# Side-chain swaps in a minibinder against a DUF3109 family protein

The target is a DUF3109 family protein from Ilumatobacter: MSDSGMNDSGANDPFIEIDRGDTVWRFEREFLTSNWTCLFGNGCKGILQEDATELNQGCCSLGAHFGDGPAGQNEAMQVQAYAAMLAPSNFQFFDAAHDPESTPGALSIYGDDGRTHTRVVDGACIFLNRPGFDGGEGCALHIAALESAESPTEWKPSVCWQLPLRIDWEEVDADTETATVRRWSRADWSTHGETMAWCCTERSDGGEAYSGSEQVIDSLRDELTALAGDEVYVELTRRLTN

The starting binder, and first template: VRAIVLAARLEKIEDLEELKFVLKVFVERILEKKKIEVTEEAIEKLEEIAKRVGDPEIEEWWKKVSPELRKLIK

Modelled complex:
């Protein structure tokens, strides 16, 4: 698309397109203008096959899964580097991760030898601080990032900080690709999504999550900026206010 | 967080490929953030760790970064 922004159509176009030459960015209009908000700690029903509200685990029940191939291997090692900077004051399972008897040498933060996902301890991700922990409930990597005055997008696994956003990359030709940013659906959880009791991003299923005080474009500014960069985010906001 | 604490955590890593990766992350973070306290003792421990990795790429990298780390000592 080479339209210079003079297009007066698109008010009902499901995607906002921003052409940056070698990348055409596409953003799901309905989701970005919605009031979706994460219900973690406020009635989130989780991602299990039954209502998991009482477990208070949010999306953390199965650990965080890394991507495939070399990029996923690098991400797993980057998470280990950041986890090594956690302290008992912000990481409830610090001792479990540092136990020399059960994990000689390296941190014990992976759920398998292939390092495909984070370790599950007592039914949820090792990095999830449970309610009542003095350092605060929620992801220890998120907490540590905020304590350092840094972005959680630097510290957390990409699948964790990107949720509820999904980015699909598609090569158009040798020099051009599209990047589509949209909400997750059950299909994005693979076969697990078919039997999930609840999906917070689907209105017919998780409609109660569409109760935030801000539109998603504003509430997920940091995440959208981390995905697409400052210049694309600024143009996106311009398109949505016109 | 202090660089000596990060060095101490690196010393516990036995897998050399992991050690190489995490060492680079810590040092590059120390240089980028500029708010992590750096002492001569910490630099000496990081140098020992870089030598333990034993990788020519890390040796060349260390020659470039160690002078920059020393500029951060107060």
């Amino acid at each position: 698309m080479s339209d210079s922004g003079m297009n007066d159509s698109g008010a009902n176009d499901p995607f906002i397109e921003i052409d940056r030459g070698d990348t055409v960015w596409r953003f799901e209009r309905e989701f970005l203008t919605s009031n979706w908000t994460c219900l973690f700690g406020n009635g989130c029903k989780g991602i299990l096959q039954e209502d998991a509200t009482e477990l208070n685990q949010g999306c953390c029940s199965l650990g965080a899964h890394f991507g495939d191939g070399p990029a996923g291997q690098n991400e797993a090692m980057q998470v280990q580097a950041y986890a090594a900077m956690l302290a008992p004051s912000n990481f409830q399972f610090f001792d479990a991760a540092h136990d020399p008897e059960s994990t000689p040498g390296a941190l014990s933060i992976y759920g398998d030898d292939g390092r495909t996902h984070t370790r599950v301890v007592d039914g949820a991700c090792i990095f999830l601080n449970r309610p009542g922990f003095d350092g605060g409930e929620g992801c220890a990597l998120h907490i540590a990032a905020l304590e350092s005055a840094e972005s959680p997008t630097e510290w957390k696994p990409s699948v964790c900080w990107q949720l509820p956003l999904r980015i699909d990359w598609e090569e158009v030709d040798a020099d051009t690709e599209t990047a589509t940013v949209r909400r997750w659906s059950r299909a994005d959880w693979s076969t697990h999504g078919e039997t999930m009791a609840w999906c917070c991003t689907e209105r017919s299923d998780g409609g109660e999550a569409y109760s935030g005080s801000e539109q998603v474009i504003d509430s997920l500014r940091d995440e959208l900026t981390a995905l697409a960069g400052d210049e694309v985010y600024v143009e996106l906001t311009r398109r949505l206010t016109n | 967080v202090r660089a000596i604490v990060l060095a101490a955590r690196l010393e516990k890593i036995e897998d050399l490929e992991e050690l190489k990766f995490v060492l680079k992350v810590f040092v590059e973070r120390i240089l980028e953030k500029k708010k992590i306290e750096v002492t001569e003792e910490a630099i000496e421990k990081l140098e020992e760790i870089a030598k333990r990795v034993g990788d020519p790429e890390i040796e060349e990298w260390w020659k470039k970064v160690s002078p920059e780390l020393r500029k951060l000592i107060k």

Every structure and binding effect described here comes from computational prediction, and none has been measured.

## Lys33His

What happens when histidine replaces Lys33 in the binder's second helix?

The swap is predicted to be damaging. Lys33 rests against target Glu150 and forms salt bridges with it and Glu154, whereas the variant cannot be placed reliably on the target. Histidine, shorter and mostly uncharged, is probably a poorer partner for this acidic pair. The template keeps Lys33.

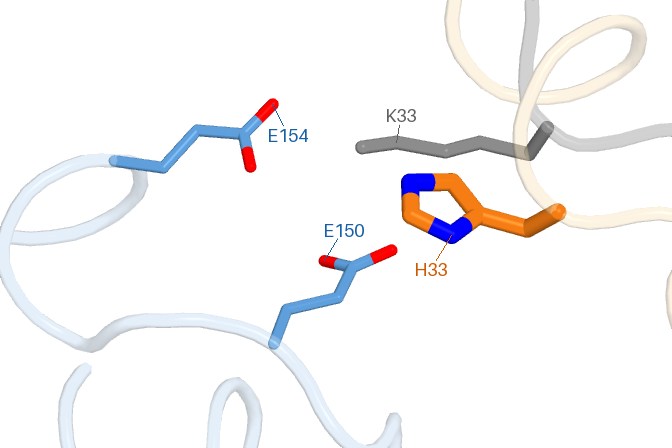
Lys33His is shown with the old side chain in gray, the new one in orange, and target Glu150 and Glu154 in blue. Dashes in these pictures mark polar contacts in a single prediction; the text follows the consensus of the predictions, so the two can differ.

## Arg29Gly

One turn earlier in that helix, how does glycine compare with Arg29?

Predicted affinity is lower, so Arg29 stays. The arginine lies against target Met85 and pairs with target Glu150 and Glu154; with glycine, the model finds no convincing binding arrangement. Glycine removes the whole side chain and tends to loosen helices, and either could contribute.

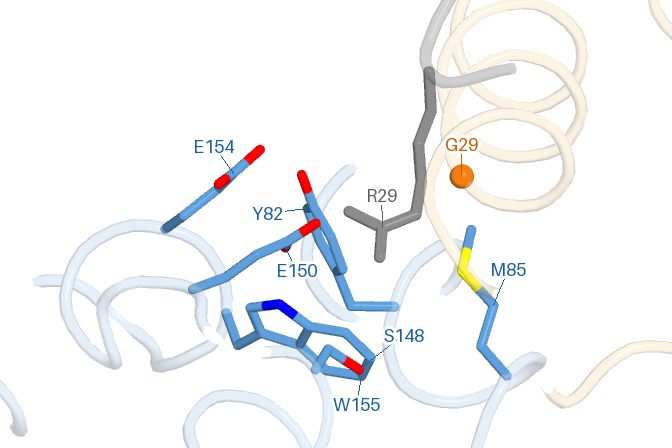
Arg29Gly appears with target residues including Met85, Glu150 and Glu154.

## Val1Met

What does methionine do at the binder's N-terminus?

It is predicted to be advantageous. Val1 has no consistent contact with the target, but Met1 reaches target Met85. The longer, flexible side chain seems to extend the hydrophobic interface. This variant becomes the template.

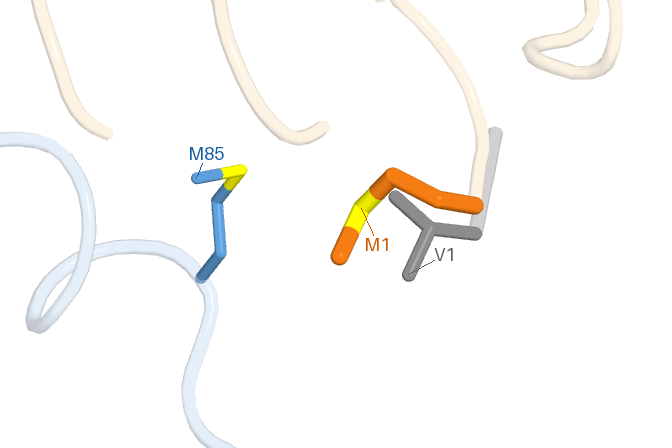
Val1Met is drawn beside target Met85.

## Arg29His

With Met1 in place, how does histidine fare at binder position 29?

The variant is less likely to bind, by the model. His29 still meets target Met85, but a hydrogen bond to target Glu150 replaces arginine's salt bridges. Elsewhere, binder Lys12 gains contact with target Gly105, while binder Asp15 loses its salt bridge to target Arg115. In this template, the lost charge pairs may outweigh the gains, and the swap is set aside.

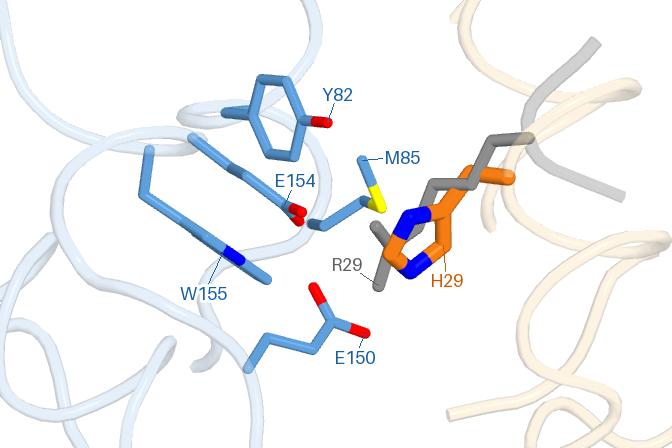
Arg29His is shown near target Tyr82, Met85, Glu150 and Glu154.

## Val25Ala

What follows from placing alanine at Val25, in the middle of the binder's second helix?

Predicted affinity is much lower. Val25 sits against target Ala81, and with alanine the binder's placement becomes uncertain. Valine's branched side chain likely fills space that a lone methyl group cannot, so the template retains it.

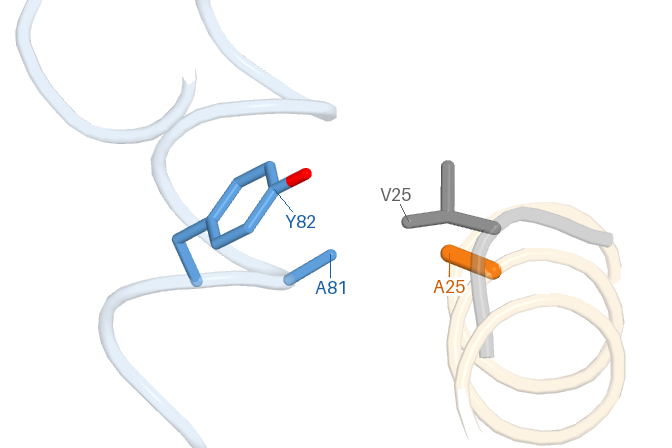
Val25Ala is drawn with target Ala81 and Tyr82.

## Lys33Thr

How does the binder respond to threonine at position 33?

This swap is predicted to be severely damaging. Lysine's salt bridges to target Glu150 and Glu154 give way to a glancing contact with Glu150. Binder Lys35 also loses its hydrogen bond to the backbone of target Ser148, and binder Asp15 its pairing with target Arg115. Together with the histidine variant, this suggests that position 33 needs both reach and positive charge. Lys33 remains.

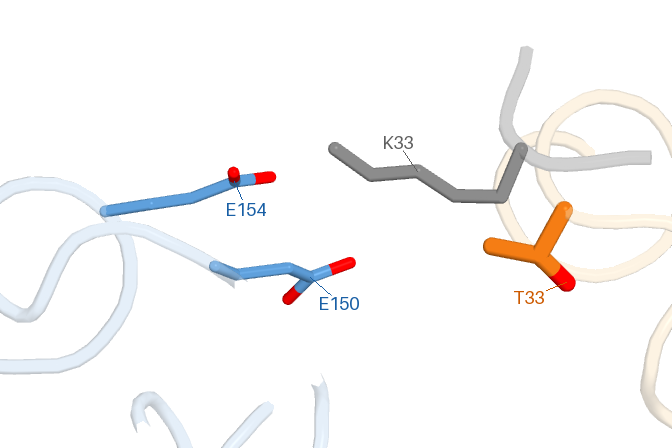
Lys33Thr appears alongside target Glu150 and Glu154.

## Asp15Glu

What is the effect of lengthening Asp15, in the loop before the binder's second helix, to glutamate?

By the model, binding becomes less likely. Asp15 forms a salt bridge with target Arg115, which Glu15 only grazes. The charge is unchanged, so the extra methylene presumably carries the carboxylate out of position. The template keeps aspartate.

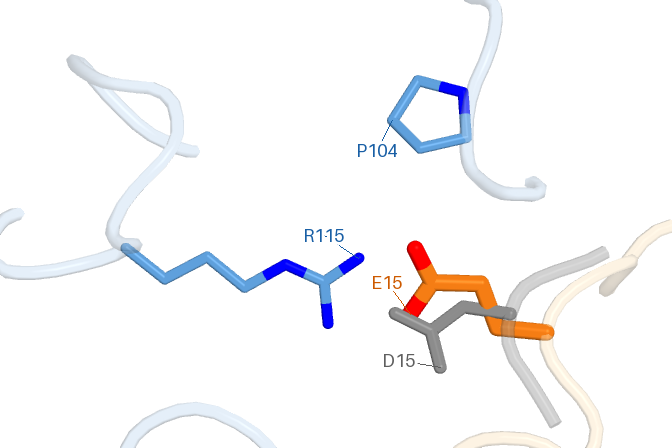
Asp15Glu is shown with target Pro104 and Arg115.

## Phe26Ile

How does isoleucine compare with Phe26 in the binder's second helix?

Predicted affinity is much higher. Phe26 contacts target Ala81, Ala84 and Met85, and Ile26 keeps only Ala81 and Met85. New contacts appear elsewhere, however: binder Lys12 meets target Ala106, binder Val22 meets target Gln80, and binder Glu18 hydrogen-bonds to target Tyr110. A plausible reading is that removing the bulky ring lets the binder settle more snugly. Ile26 joins Met1 in the template.

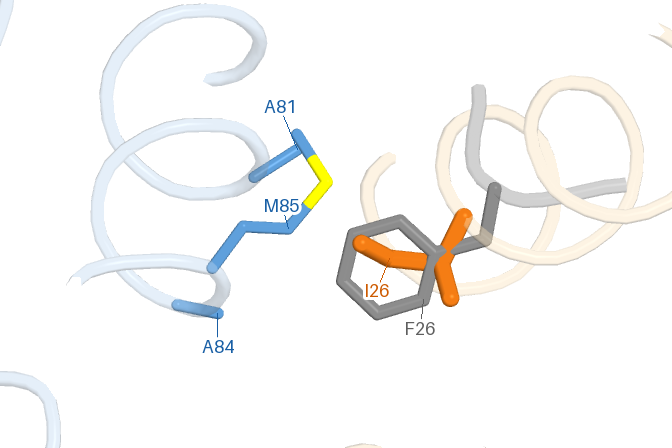
Phe26Ile is drawn against target Ala81, Ala84 and Met85.

## Leu10Met

What changes when methionine replaces Leu10 in the binder's first helix?

Predicted affinity stays about the same. Leu10 only brushes target Ala84, and Met10 makes no lasting contact, as might be expected of a peripheral position. Contacts from binder Lys12 to target Ala106 and from binder Ile26 to target Met85 disappear at little apparent cost. The swap is not carried forward.

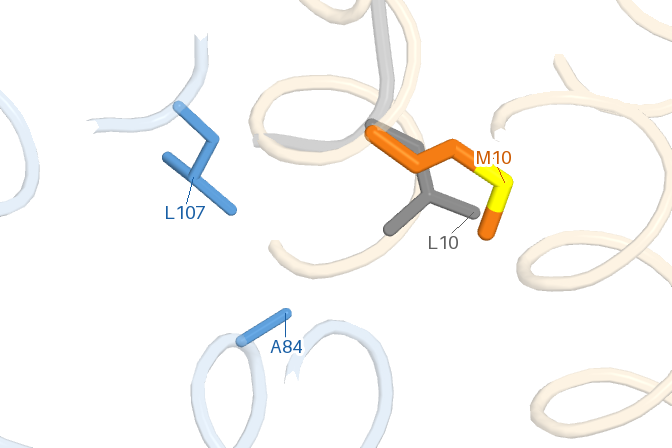
Leu10Met appears with target Ala84 and Leu107.

## Glu18Phe

Near the start of the binder's second helix, what does phenylalanine do in place of Glu18?

The variant is far less likely to bind, by the model. Glu18 lies against target Met77, Gln80 and Tyr110, hydrogen-bonds to the latter two, and forms a salt bridge with target Arg115. Phenylalanine can supply none of those polar bonds, which may be why no dependable complex emerges. Glu18 stays.

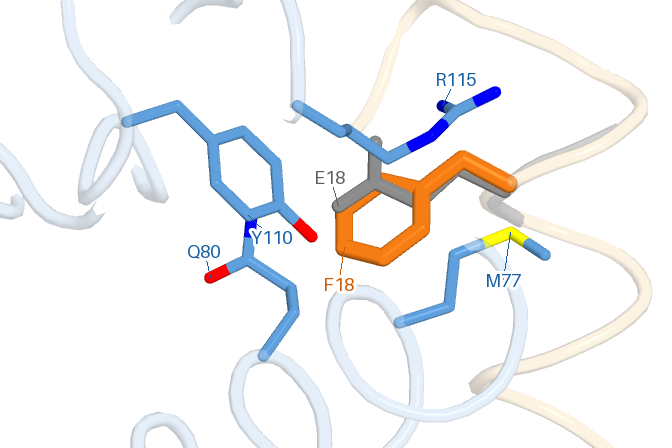
Glu18Phe, with the variant overlaid on the template's pose, is shown among target Met77, Gln80, Tyr110 and Arg115.

## Glu17Met

How does methionine fare at the binder's neighboring glutamate, Glu17?

It is predicted to be tolerated, with no clear gain. Glu17 skims target Met77, and Met17 skims both Met77 and target Arg115. Binder Glu18 gains packing against Arg115, while binder Lys12 leaves target Ala106. Position 17 appears to contribute little, and the template is unchanged.

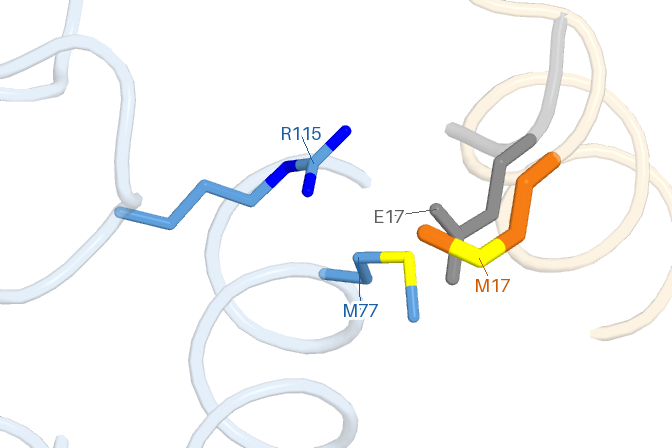
Glu17Met is drawn near target Met77 and Arg115.

## Arg29His alongside Ile26

What does histidine at binder position 29 do in the template carrying Met1 and Ile26?

Here it is predicted to be advantageous, and His29 enters the template. It keeps the contact with target Met85 but gives up arginine's salt bridges to target Glu150 and Glu154. Binder Lys33 loses its bridge to Glu150, binder Lys12 and Ile26 part from target Ala106 and Met85 respectively, and binder Glu32 comes close to the like-charged Glu154.

These contacts do not explain the gain. The same swap lowers predicted affinity when Phe26 is present, so its effect seems to depend on the residue one helical turn away.

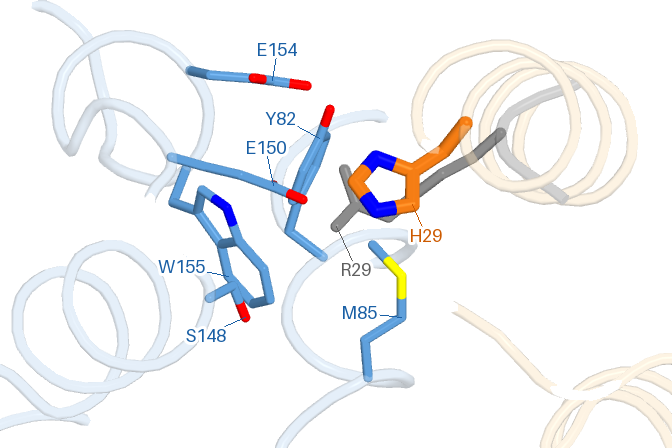
Arg29His appears with target residues including Tyr82, Met85, Glu150 and Glu154.

## Val22Phe

What happens when Val22, in the binder's second helix, becomes phenylalanine?

Predicted affinity falls sharply. The ring keeps valine's contacts with target Gln80 and Ala81 and adds Met77, while binder Lys12 and Glu14 reach target Gly105 and Pro104 respectively. Yet binder Glu18 loses its hydrogen bonds to target Gln80 and Tyr110, and binder Asp15 its salt bridge to target Arg115. The added bulk probably displaces this polar network. Val22 is retained.

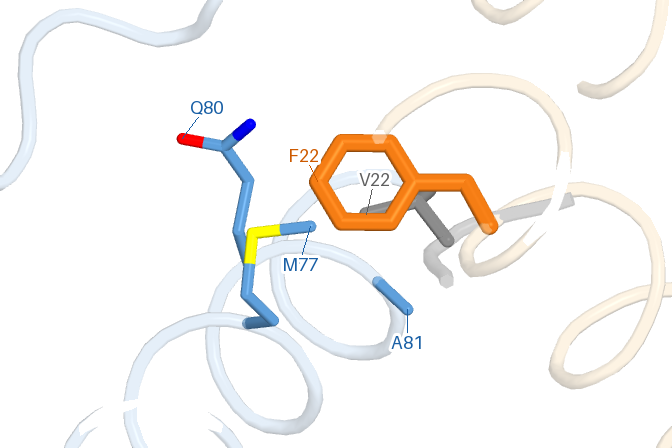
Val22Phe is shown beside target Met77, Gln80 and Ala81.

## Glu18Tyr

How does tyrosine, a ring bearing a hydroxyl, perform at binder position 18?

The swap is predicted to be highly damaging. Tyr18 lies against target Met77, Gln80, Tyr110 and Arg115, but makes neither glutamate's hydrogen bonds nor its salt bridge. Binder Lys35 also loses its pairing with target Glu150. Both aromatic variants suggest that packing cannot stand in for the carboxylate, which the template keeps.

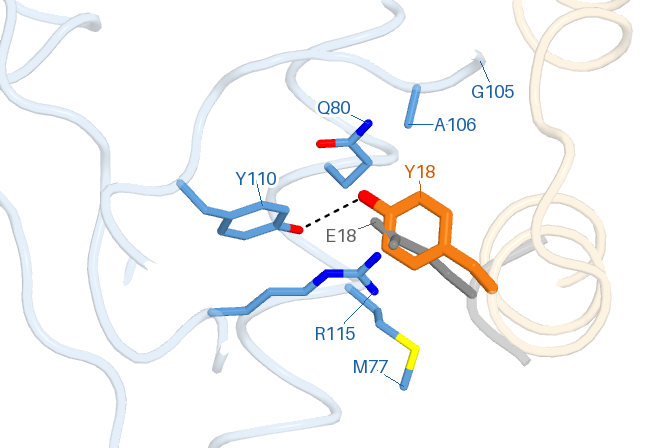
Glu18Tyr is drawn among target residues including Met77, Gln80, Tyr110 and Arg115.

## Ile36Val

What comes of shortening Ile36, in the loop after the binder's second helix, to valine?

By the model, the variant is about as likely to bind as the template. A faint contact with target Met85 vanishes, as does the salt bridge from binder Lys35 to target Glu150. Neither seems decisive, and Ile36 stays.

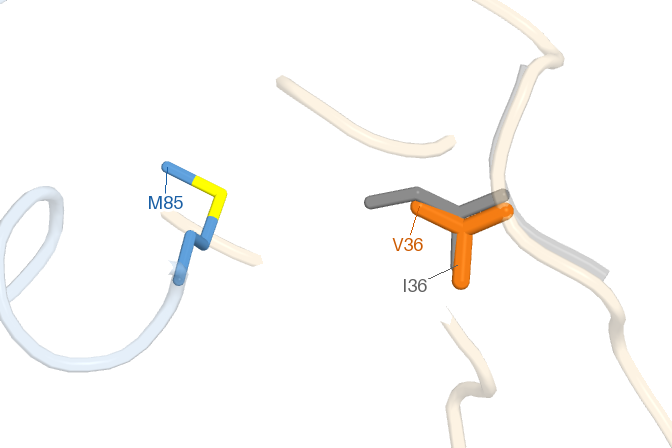
Ile36Val appears next to target Met85.

## Val1Met+Phe26Ile+Arg29His

The best design overall carries these three swaps. Its predicted affinity is much higher than that of the starting binder, and its interface is modelled with confidence.

Its sequence: MRAIVLAARLEKIEDLEELKFVLKVIVEHILEKKKIEVTEEAIEKLEEIAKRVGDPEIEEWWKKVSPELRKLIK

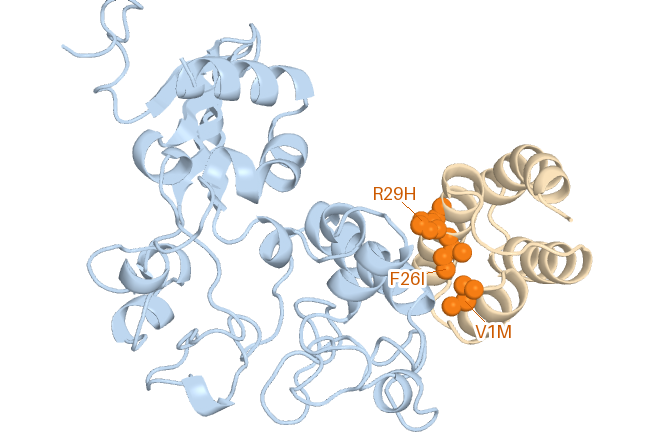
The whole final complex shows the target in pale blue and the binder in pale orange, with binder Met1, Ile26 and His29 as orange spheres.

The predictions favor a hydrophobic binder face along the target helix running from Asn74 to Met85. Binder Phe21 covers target Asn74, Met77 and Gln78, while compact, branched side chains at binder positions 22, 25 and 26 surround target Ala81. Binder Met1, Leu6 and His29 gather around target Met85, with histidine preferred over arginine only alongside Ile26.

Around this core, the model favors acidic residues at binder positions 15 and 18, specifically aspartate and glutamate, facing target Arg115. At the other end it favors a long, positive side chain at binder position 33, facing target Glu150 and Glu154. Binder Arg9 and Lys35 add hydrogen bonds to the target backbone, though no variant tests them.

The swaps to avoid, by these predictions, are aromatic rings at binder positions 18, 22 and 26, alanine at 25, glycine at 29, a longer acid at 15, and shorter, uncharged residues at 33.